# Reading a nanobody interface against a Bacteroidota sorting domain

Our target was a secretion system C-terminal sorting domain-containing protein from unclassified Bacteroidota, possibly just one domain of it: MIVHPNPASSMLFVKLPGGLNALEIRITDIMGKHIQTISPQAAFSELSFPIQLENGLYFIEALNKTSILARQKIMIVK

We started from this 117-residue nanobody: QVQLQESGGGLVQAGGSLRLSCKASGIILSLYQTTWYRQAPGKERELVALIQESGQWATVDSVKGRFTISRDNVQNTVYLEMNNLKPEDTAVYYCNALDLSTKTEYWGQGTQVTVSS

This is the structural model for those sequences.
């Protein structure tokens, strides 16, 4: 999974490897606390979306119904 | 000059529906990512829904299944269809257009949505 920019401030771009289709993007802090979930209408391989996060480290997770398909740590620097 | 003009807000009872419109002039919305944000009193502005240039769209989890976003390229207008409204949906709703390549960003002035219990 590609997530950029990293560090990020106001926007994230997410691209999944070929053949993977996610249903949701979930953002958590490093302790696993839920911060935000973005739910595309249909399964996706690419998505850009705004973020409003405090400075720090977060996990970006792509999910289907049953599993985490991909997970990447990002840094937020405003 | 570029202008985004929201309309369709108002007062509605819980369980009701509203359709917000964001009409653009000076830009072509199909070349932009259009996003609806909302801001309740005393809270930060939050993402609600977005539609990409391709027409692919997404919502935040709190409105999933209740809100849909669409674009009419002939009318150069993006809509937010809000169903099964709840008091917590009460906010000023803002339309935003973003050019992902240049990072140029435009904002509307907002439309008030009030959901009474």
């Amino acid at each position: 999974m590609i997530v950029h920019p990293n560090p990020a401030s106001s926007m994230l771009f997410v691209k999944l490897p070929g053949g993977l289709n996610a249903l949701e993007i979930r953002i958590t802090d490093i302790m696993g606390k839920h911060i935000q979930t973005i739910s595309p209408q249909a399964a996706f391989s690419e998505l850009s979306f705004p973020i409003q996060l405090e400075n720090g480290l977060y996990f970006i997770e792509a999910l289907n119904k049953t599993s985490i398909l991909a997970r990447q740590k990002i840094m937020i620097v405003k | 000059q570029v202008q985004l003009q929201e309309s369709g807000g108002g007062l509605v009872q819980a369980g009701g529906s509203l359709r917000l419109s964001c009409k653009a002039s000076g830009i072509i919305l199909s070349l932009y990512q259009t996003t609806w944000y909302r801001q309740a009193p005393g809270k930060e502005r939050e993402l609600v829904a977005l539609i990409q240039e391709s027409g692919q769209w997404a919502t935040v989890d709190s409105v999933k299944g209740r809100f849909t976003i669409s674009r009419d390229n002939v009318q150069n207008t993006v809509y937010l269809e809000m169903n099964n409204l709840k008091p917590e949906d009460t906010a000023v709703y803002y339309c935003n257009a973003l050019d992902l390549s240049t990072k140029t960003e435009y904002w509307g002035q907002g439309t008030q949505v009030t959901v009474s219990s």

Numbering runs sequentially along each chain, without an antibody scheme. All structures and outcomes here were computed, and none was measured.

The site centred on two stretches of target strand, Gln36 to Pro40 and Glu46 to Pro50, and the loop between them, with Met11, Phe13 and Glu24 nearby. The binder's Trp57, Thr59 and Asp61 made backbone hydrogen bonds with target Gln41, Ser39 and Thr37, respectively. Its Gln33 and Gln52 bonded to the backbone of target Ser48, and its CDR3 reached target Met11.

Each design was compared with the best one so far, which we will call the parent.

## 1. L98Y/S101R

With L98Y/S101R, computed binding went up. In CDR3, Tyr98 rested against target Met11 as leucine had, while position 101 had no lasting contact before or after. An aromatic ring may suit methionine's polarizable sulfur, but neither change was tested alone. This design became the parent.

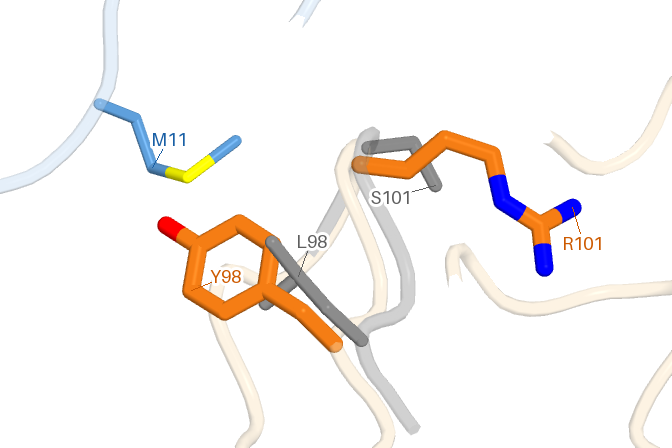
L98Y/S101R near target Met11, with old side chains gray, new ones orange and target residues blue. Each close-up shows one of several predicted models, with close polar atoms joined by dashes; only those that persist from model to model count as bonds in the text.

## 2. Q33V/T35L

The CDR1 pair Q33V/T35L was much less likely to bind, by the model. Binder Gln33 had leaned on target Ser48 and hydrogen-bonded to its backbone; valine, short and nonpolar, did neither. Leu35 packed on target Pro50, which threonine had only grazed, but that apparently could not compensate.

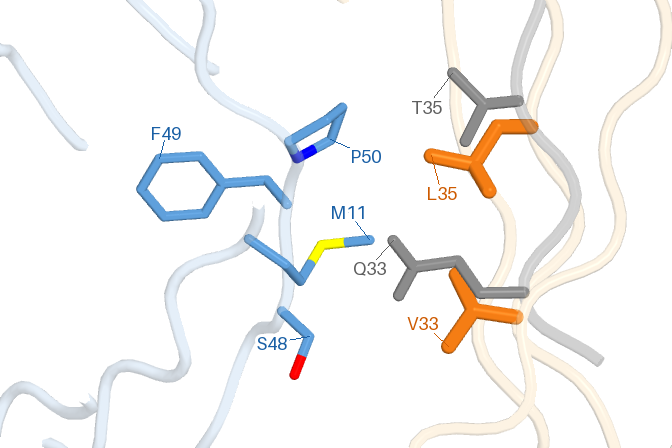
Q33V/T35L with target Met11, Ser48, Phe49 and Pro50.

## 3. L50G/A58D

L50G/A58D sent computed binding sharply down, and the model could not place the binder confidently. In the parent's CDR2, Leu50 had touched target Phe49, and Ala58 target Pro40. Removing one side chain and putting a charge beside nonpolar surface could each have hurt.

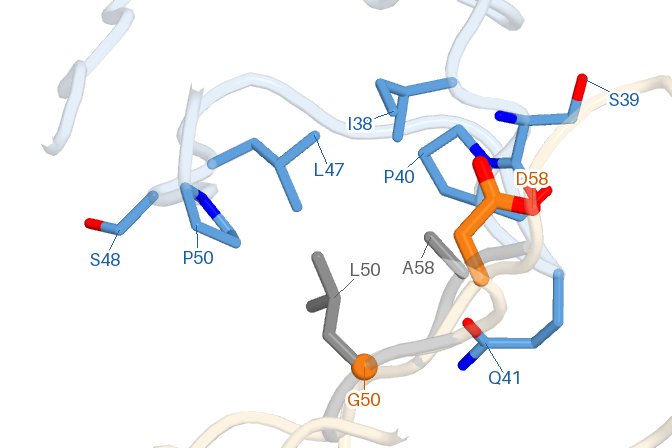
L50G/A58D laid onto the parent's pose, near target Pro40, Leu47 and Pro50.

## 4. A58L/Y98F

Computed binding fell with A58L/Y98F. Leu58 reached beyond target Pro40 to Ile38 and Leu47, and Phe98 stayed on target Met11. Yet the binder's Gln52 and Leu100 lost their hydrogen bond and packing, respectively, at target Ser48. Extra bulk at 58 may have nudged the binder away.

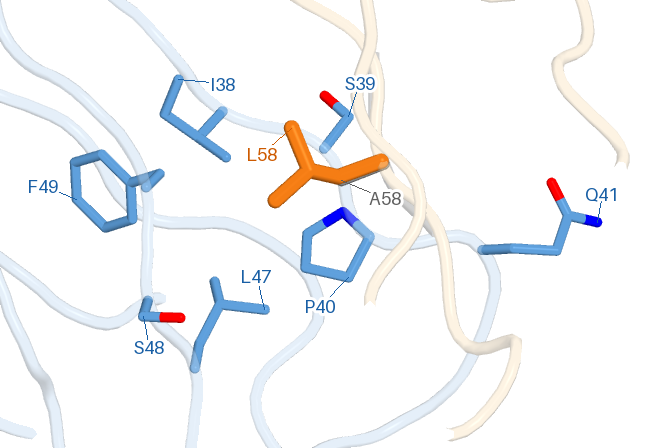
A58L among target Ile38, Pro40 and Leu47.

## 5. L50Q/W57L

By the model, L50Q/W57L was far less likely to bind. No reliable pose emerged. Polar glutamine probably made a poorer partner for target Phe49, and leucine replaced the broad ring of a residue that had packed against target Gln41. We could not separate the two effects.

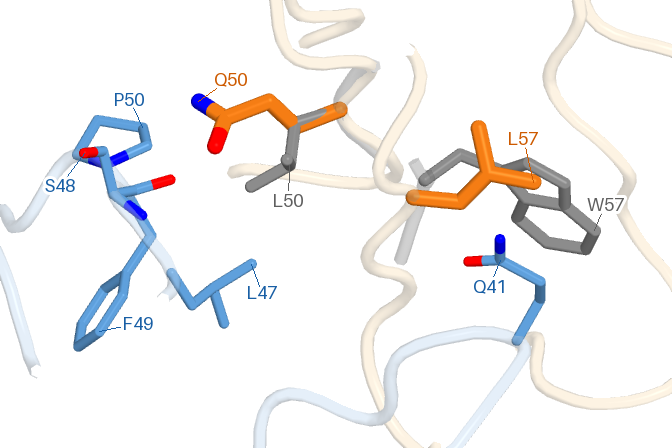
L50Q/W57L overlaid on the parent's pose, beside target Gln41 and Phe49.

## 6. Q52N/W57P

Q52N/W57P brought a steep drop in computed binding, again leaving the pose uncertain. Binder Gln52 had lain against target Leu47 and bonded to the Ser48 backbone; asparagine, one carbon shorter, may not reach. Proline also removed the ring beside target Gln41 and constrained the CDR2 backbone.

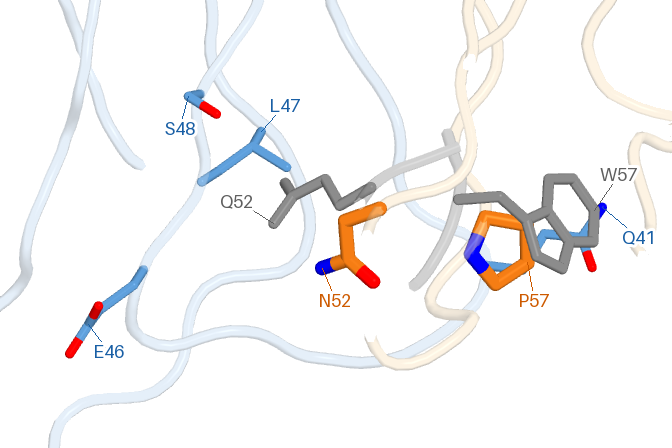
Q52N/W57P near target Gln41, Leu47 and Ser48.

## 7. L50M/Y98R

The model rated L50M/Y98R less likely to bind. Flexible Met50 spread across target Leu47, Ser48 and Phe49, and Arg98 still touched target Met11, but binder Leu100 left target Ser48. The contacts did not clearly explain the decline.

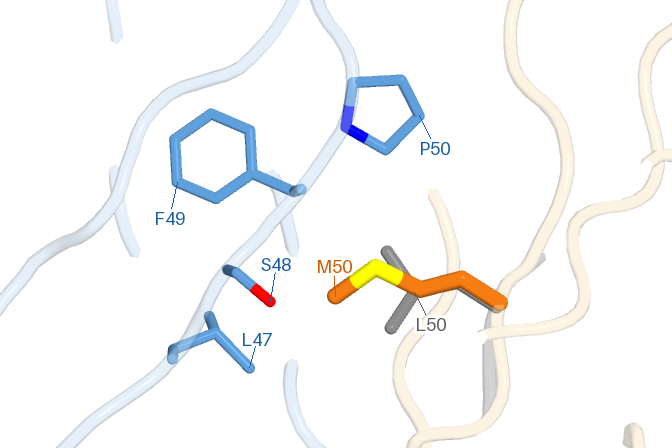
L50M against target Leu47, Ser48 and Phe49.

## 8. L50Y/Y98M

For L50Y/Y98M, computed binding went down. Tyr50 added target Pro50 to its Phe49 contact, while Met98 only brushed target Ser10 and Met11. Binder Thr35 took over from Tyr37 on target Pro50, and binder Leu100 left target Ser48. New framework contacts with target Gln36 and Gln52 apparently did not offset the looser CDR3.

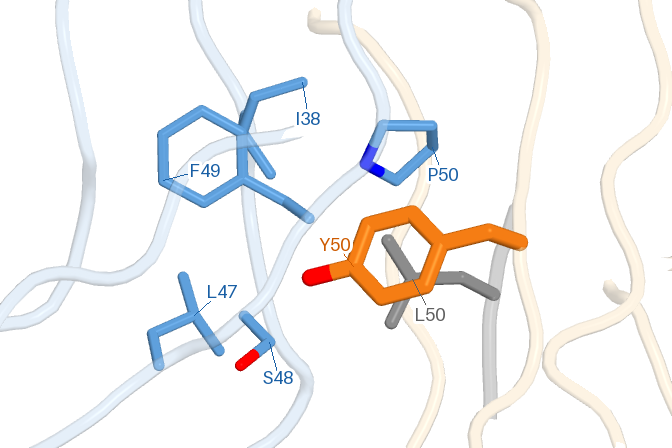
L50Y beside target Phe49 and Pro50.

## 9. W57R/L100E

W57R/L100E made the design much less likely to bind, by the model. Arg57 kept the backbone pairing and packing with target Gln41, though another hydrogen bond there disappeared. Glu100 lay on target Phe13 instead of Ser48, plausibly an awkward setting for a negative charge. Binder Gln52 also lost its bond to target Ser48.

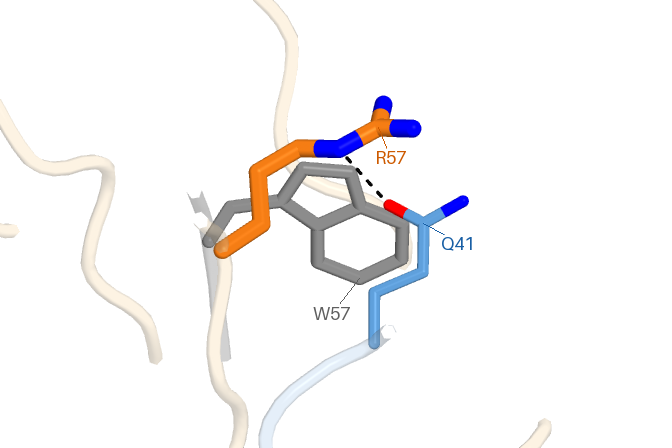
W57R next to target Gln41.

## 10. L31S/W57E

Computed binding declined with L31S/W57E. Position 31, in CDR1, had no stable target contact either way. Glu57, like arginine, kept the backbone pairing and packing with target Gln41 but dropped a further bond. Binder Gln56 gained a bond to the backbone of target Ala42, while binder Gln52 lost its bond to Ser48, perhaps a poor trade.

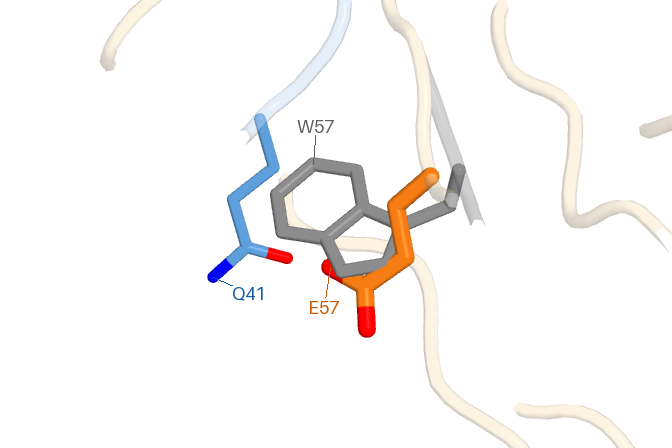
W57E alongside target Gln41.

## 11. L31S/Q56L

L31S/Q56L was more likely to bind, by the model. Ser31 again stayed clear of the target. In CDR2, Gln56 had only skimmed the target's loop, whereas Leu56 settled against Ala42 and Phe44. Matching nonpolar surfaces was the likelier explanation, although L31S was never tested alone. This became the parent, with binder Leu100 now resting on target Phe13.

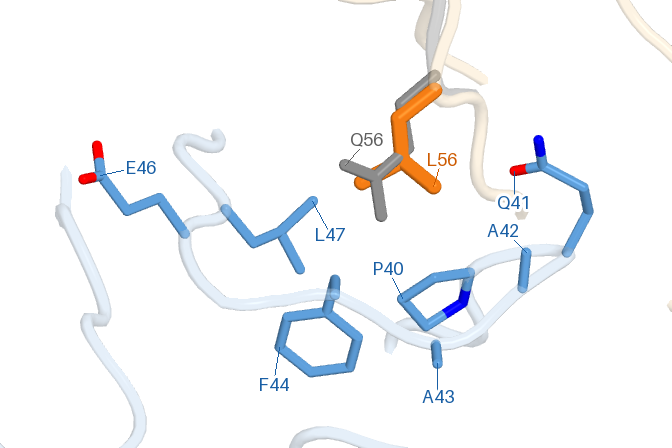
Q56L at the target loop containing Ala42 and Phe44.

## 12. A58M/L100V

With A58M/L100V, computed binding dropped substantially. Met58 extended from target Pro40 to Ile38 and Leu47, and Val100 remained on target Phe13. But binder Gln33 lost its bond to the target's Ser48 backbone, and Leu56 left target Phe44. Once more, enlarging 58 coincided with losses elsewhere.

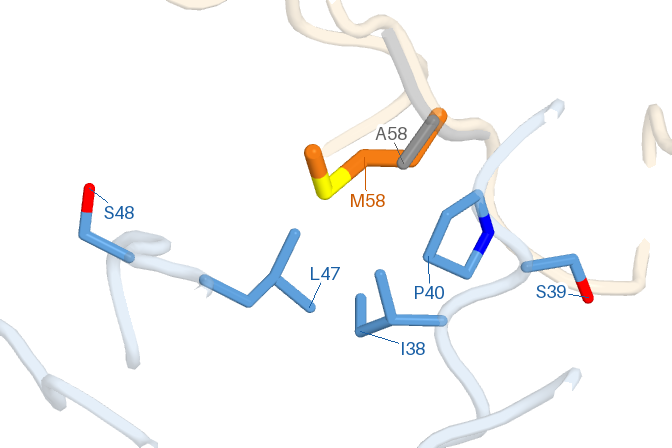
A58M reaching target Ile38, Pro40 and Leu47.

## 13. L56I/A58V

The model judged L56I/A58V far less likely to bind. Ile56 kept target Phe44 but lost Ala42, while Val58 added target Ile38, Ser39 and Leu47. The binder's Gln33 bond to target Ser48 went, as did one from Trp57 to target Gln41. Even valine may have been too bulky at 58.

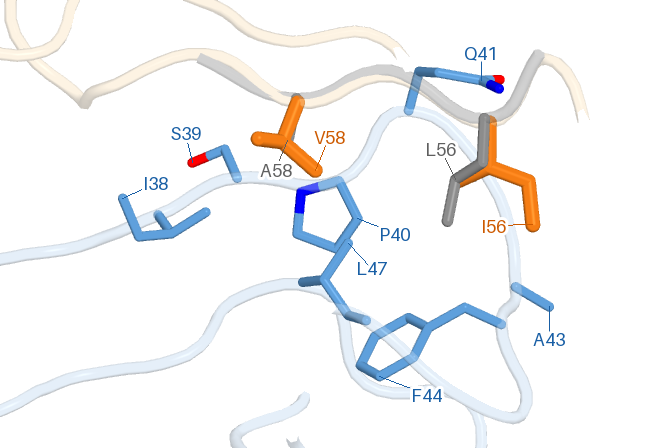
L56I/A58V near target Ile38, Pro40, Phe44 and Leu47.

## 14. T35I/L56Y

Computed binding fell heavily for T35I/L56Y. Ile35 packed on target Pro50. Tyr56 covered target Pro40, Gln41, Phe44 and Leu47 and bonded to the Ala42 and Ala43 backbone, while Trp57 gained a bond to target Gln41. These richer contacts did not explain the result, though both designs enlarging binder Thr35 fared poorly.

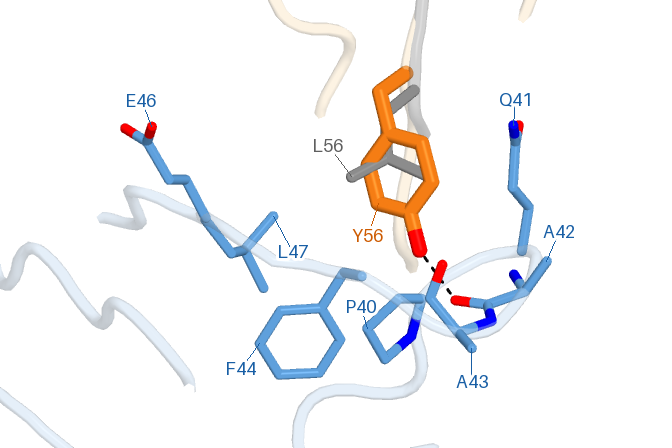
L56Y amid target Pro40, Gln41, Ala42, Ala43, Phe44 and Leu47.

## 15. Q52E/W57P

Q52E/W57P lowered computed binding. Binder Glu52 bonded to both the backbone and side chain of target Ser48 but stopped packing on target Leu47. Pro57 kept packing and backbone pairing with target Gln41, presumably through its carbonyl, while losing another bond. Proline therefore did not by itself rule out a pose, at least in this parent.

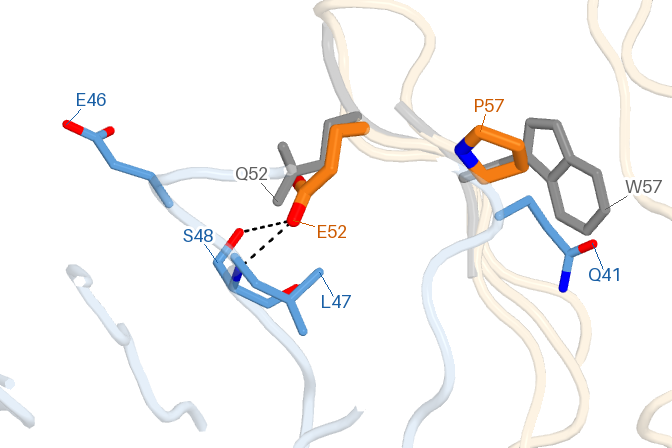
Q52E/W57P with target Gln41, Leu47 and Ser48.

## 16. L56M/W57S

L56M/W57S was much less likely to bind, by the model. The pose shifted, and Met56 traded target Ala42 and Phe44 for Pro40 and Leu47. Ser57 still hydrogen-bonded to target Gln41 but no longer packed against it. Together, the changes seemed to loosen the hold on this loop.

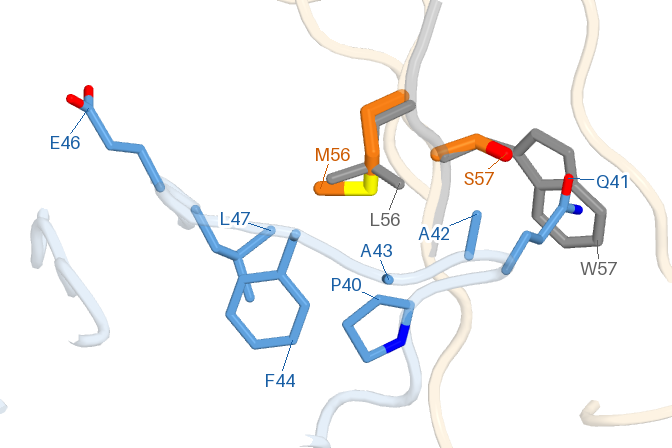
L56M/W57S near target Pro40, Gln41, Phe44 and Leu47.

## 17. L56F/T59I

L56F/T59I drove computed binding far down, and the model found no convincing placement. Phenylalanine may have crowded leucine's spot against target Ala42 and Phe44. Thr59 had paired with target Ser39 through its backbone, which isoleucine could also do, so any harm there was probably indirect.

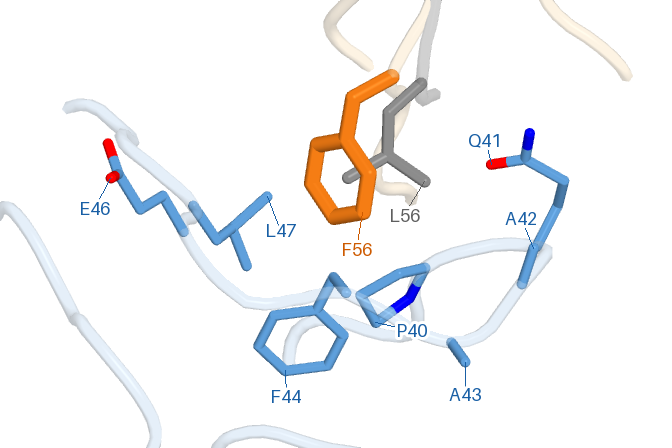
L56F placed on the parent's pose, by target Ala42 and Phe44.

## What the predictions favored

The best overall was design 11, carrying L31S/Q56L/L98Y/S101R. By the model, it was far more likely to bind than the start, with a confidently predicted interface.

Its sequence was: QVQLQESGGGLVQAGGSLRLSCKASGIILSSYQTTWYRQAPGKERELVALIQESGLWATVDSVKGRFTISRDNVQNTVYLEMNNLKPEDTAVYYCNAYDLRTKTEYWGQGTQVTVSS

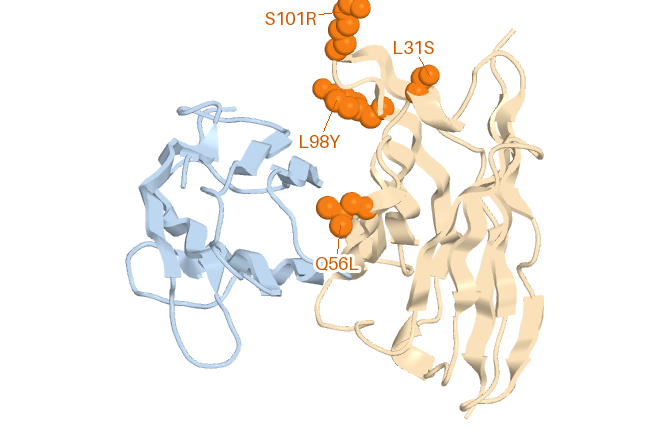
The whole final complex, with the target pale blue, the binder pale orange and side chains that differ from the start as orange spheres.

The predictions favored a polar scaffold of contacts: backbone pairing from binder Trp57, Thr59 and Asp61 to target Gln41, Ser39 and Thr37, plus glutamines at binder 33 and 52 bonding to the target's Ser48 backbone. Binder Lys64 kept a salt bridge with target Glu24.

Around these, they favored fitted nonpolar packing: binder Leu56 on target Ala42 and Phe44, Leu50 on Phe49, little Ala58 on Pro40, and Tyr98 and Leu100 on Met11 and Phe13. The binder's framework Tyr37 and Leu47 covered target Pro50.

Because changes came in pairs, individual preferences remained inferences. Still, the predictions argued against enlarging binder positions 35 or 58, replacing Leu50 or Trp57, or swapping Leu56 for the other hydrophobic residues tried. Above all, they discouraged buying extra packing at the expense of the hydrogen bonds to target Ser48.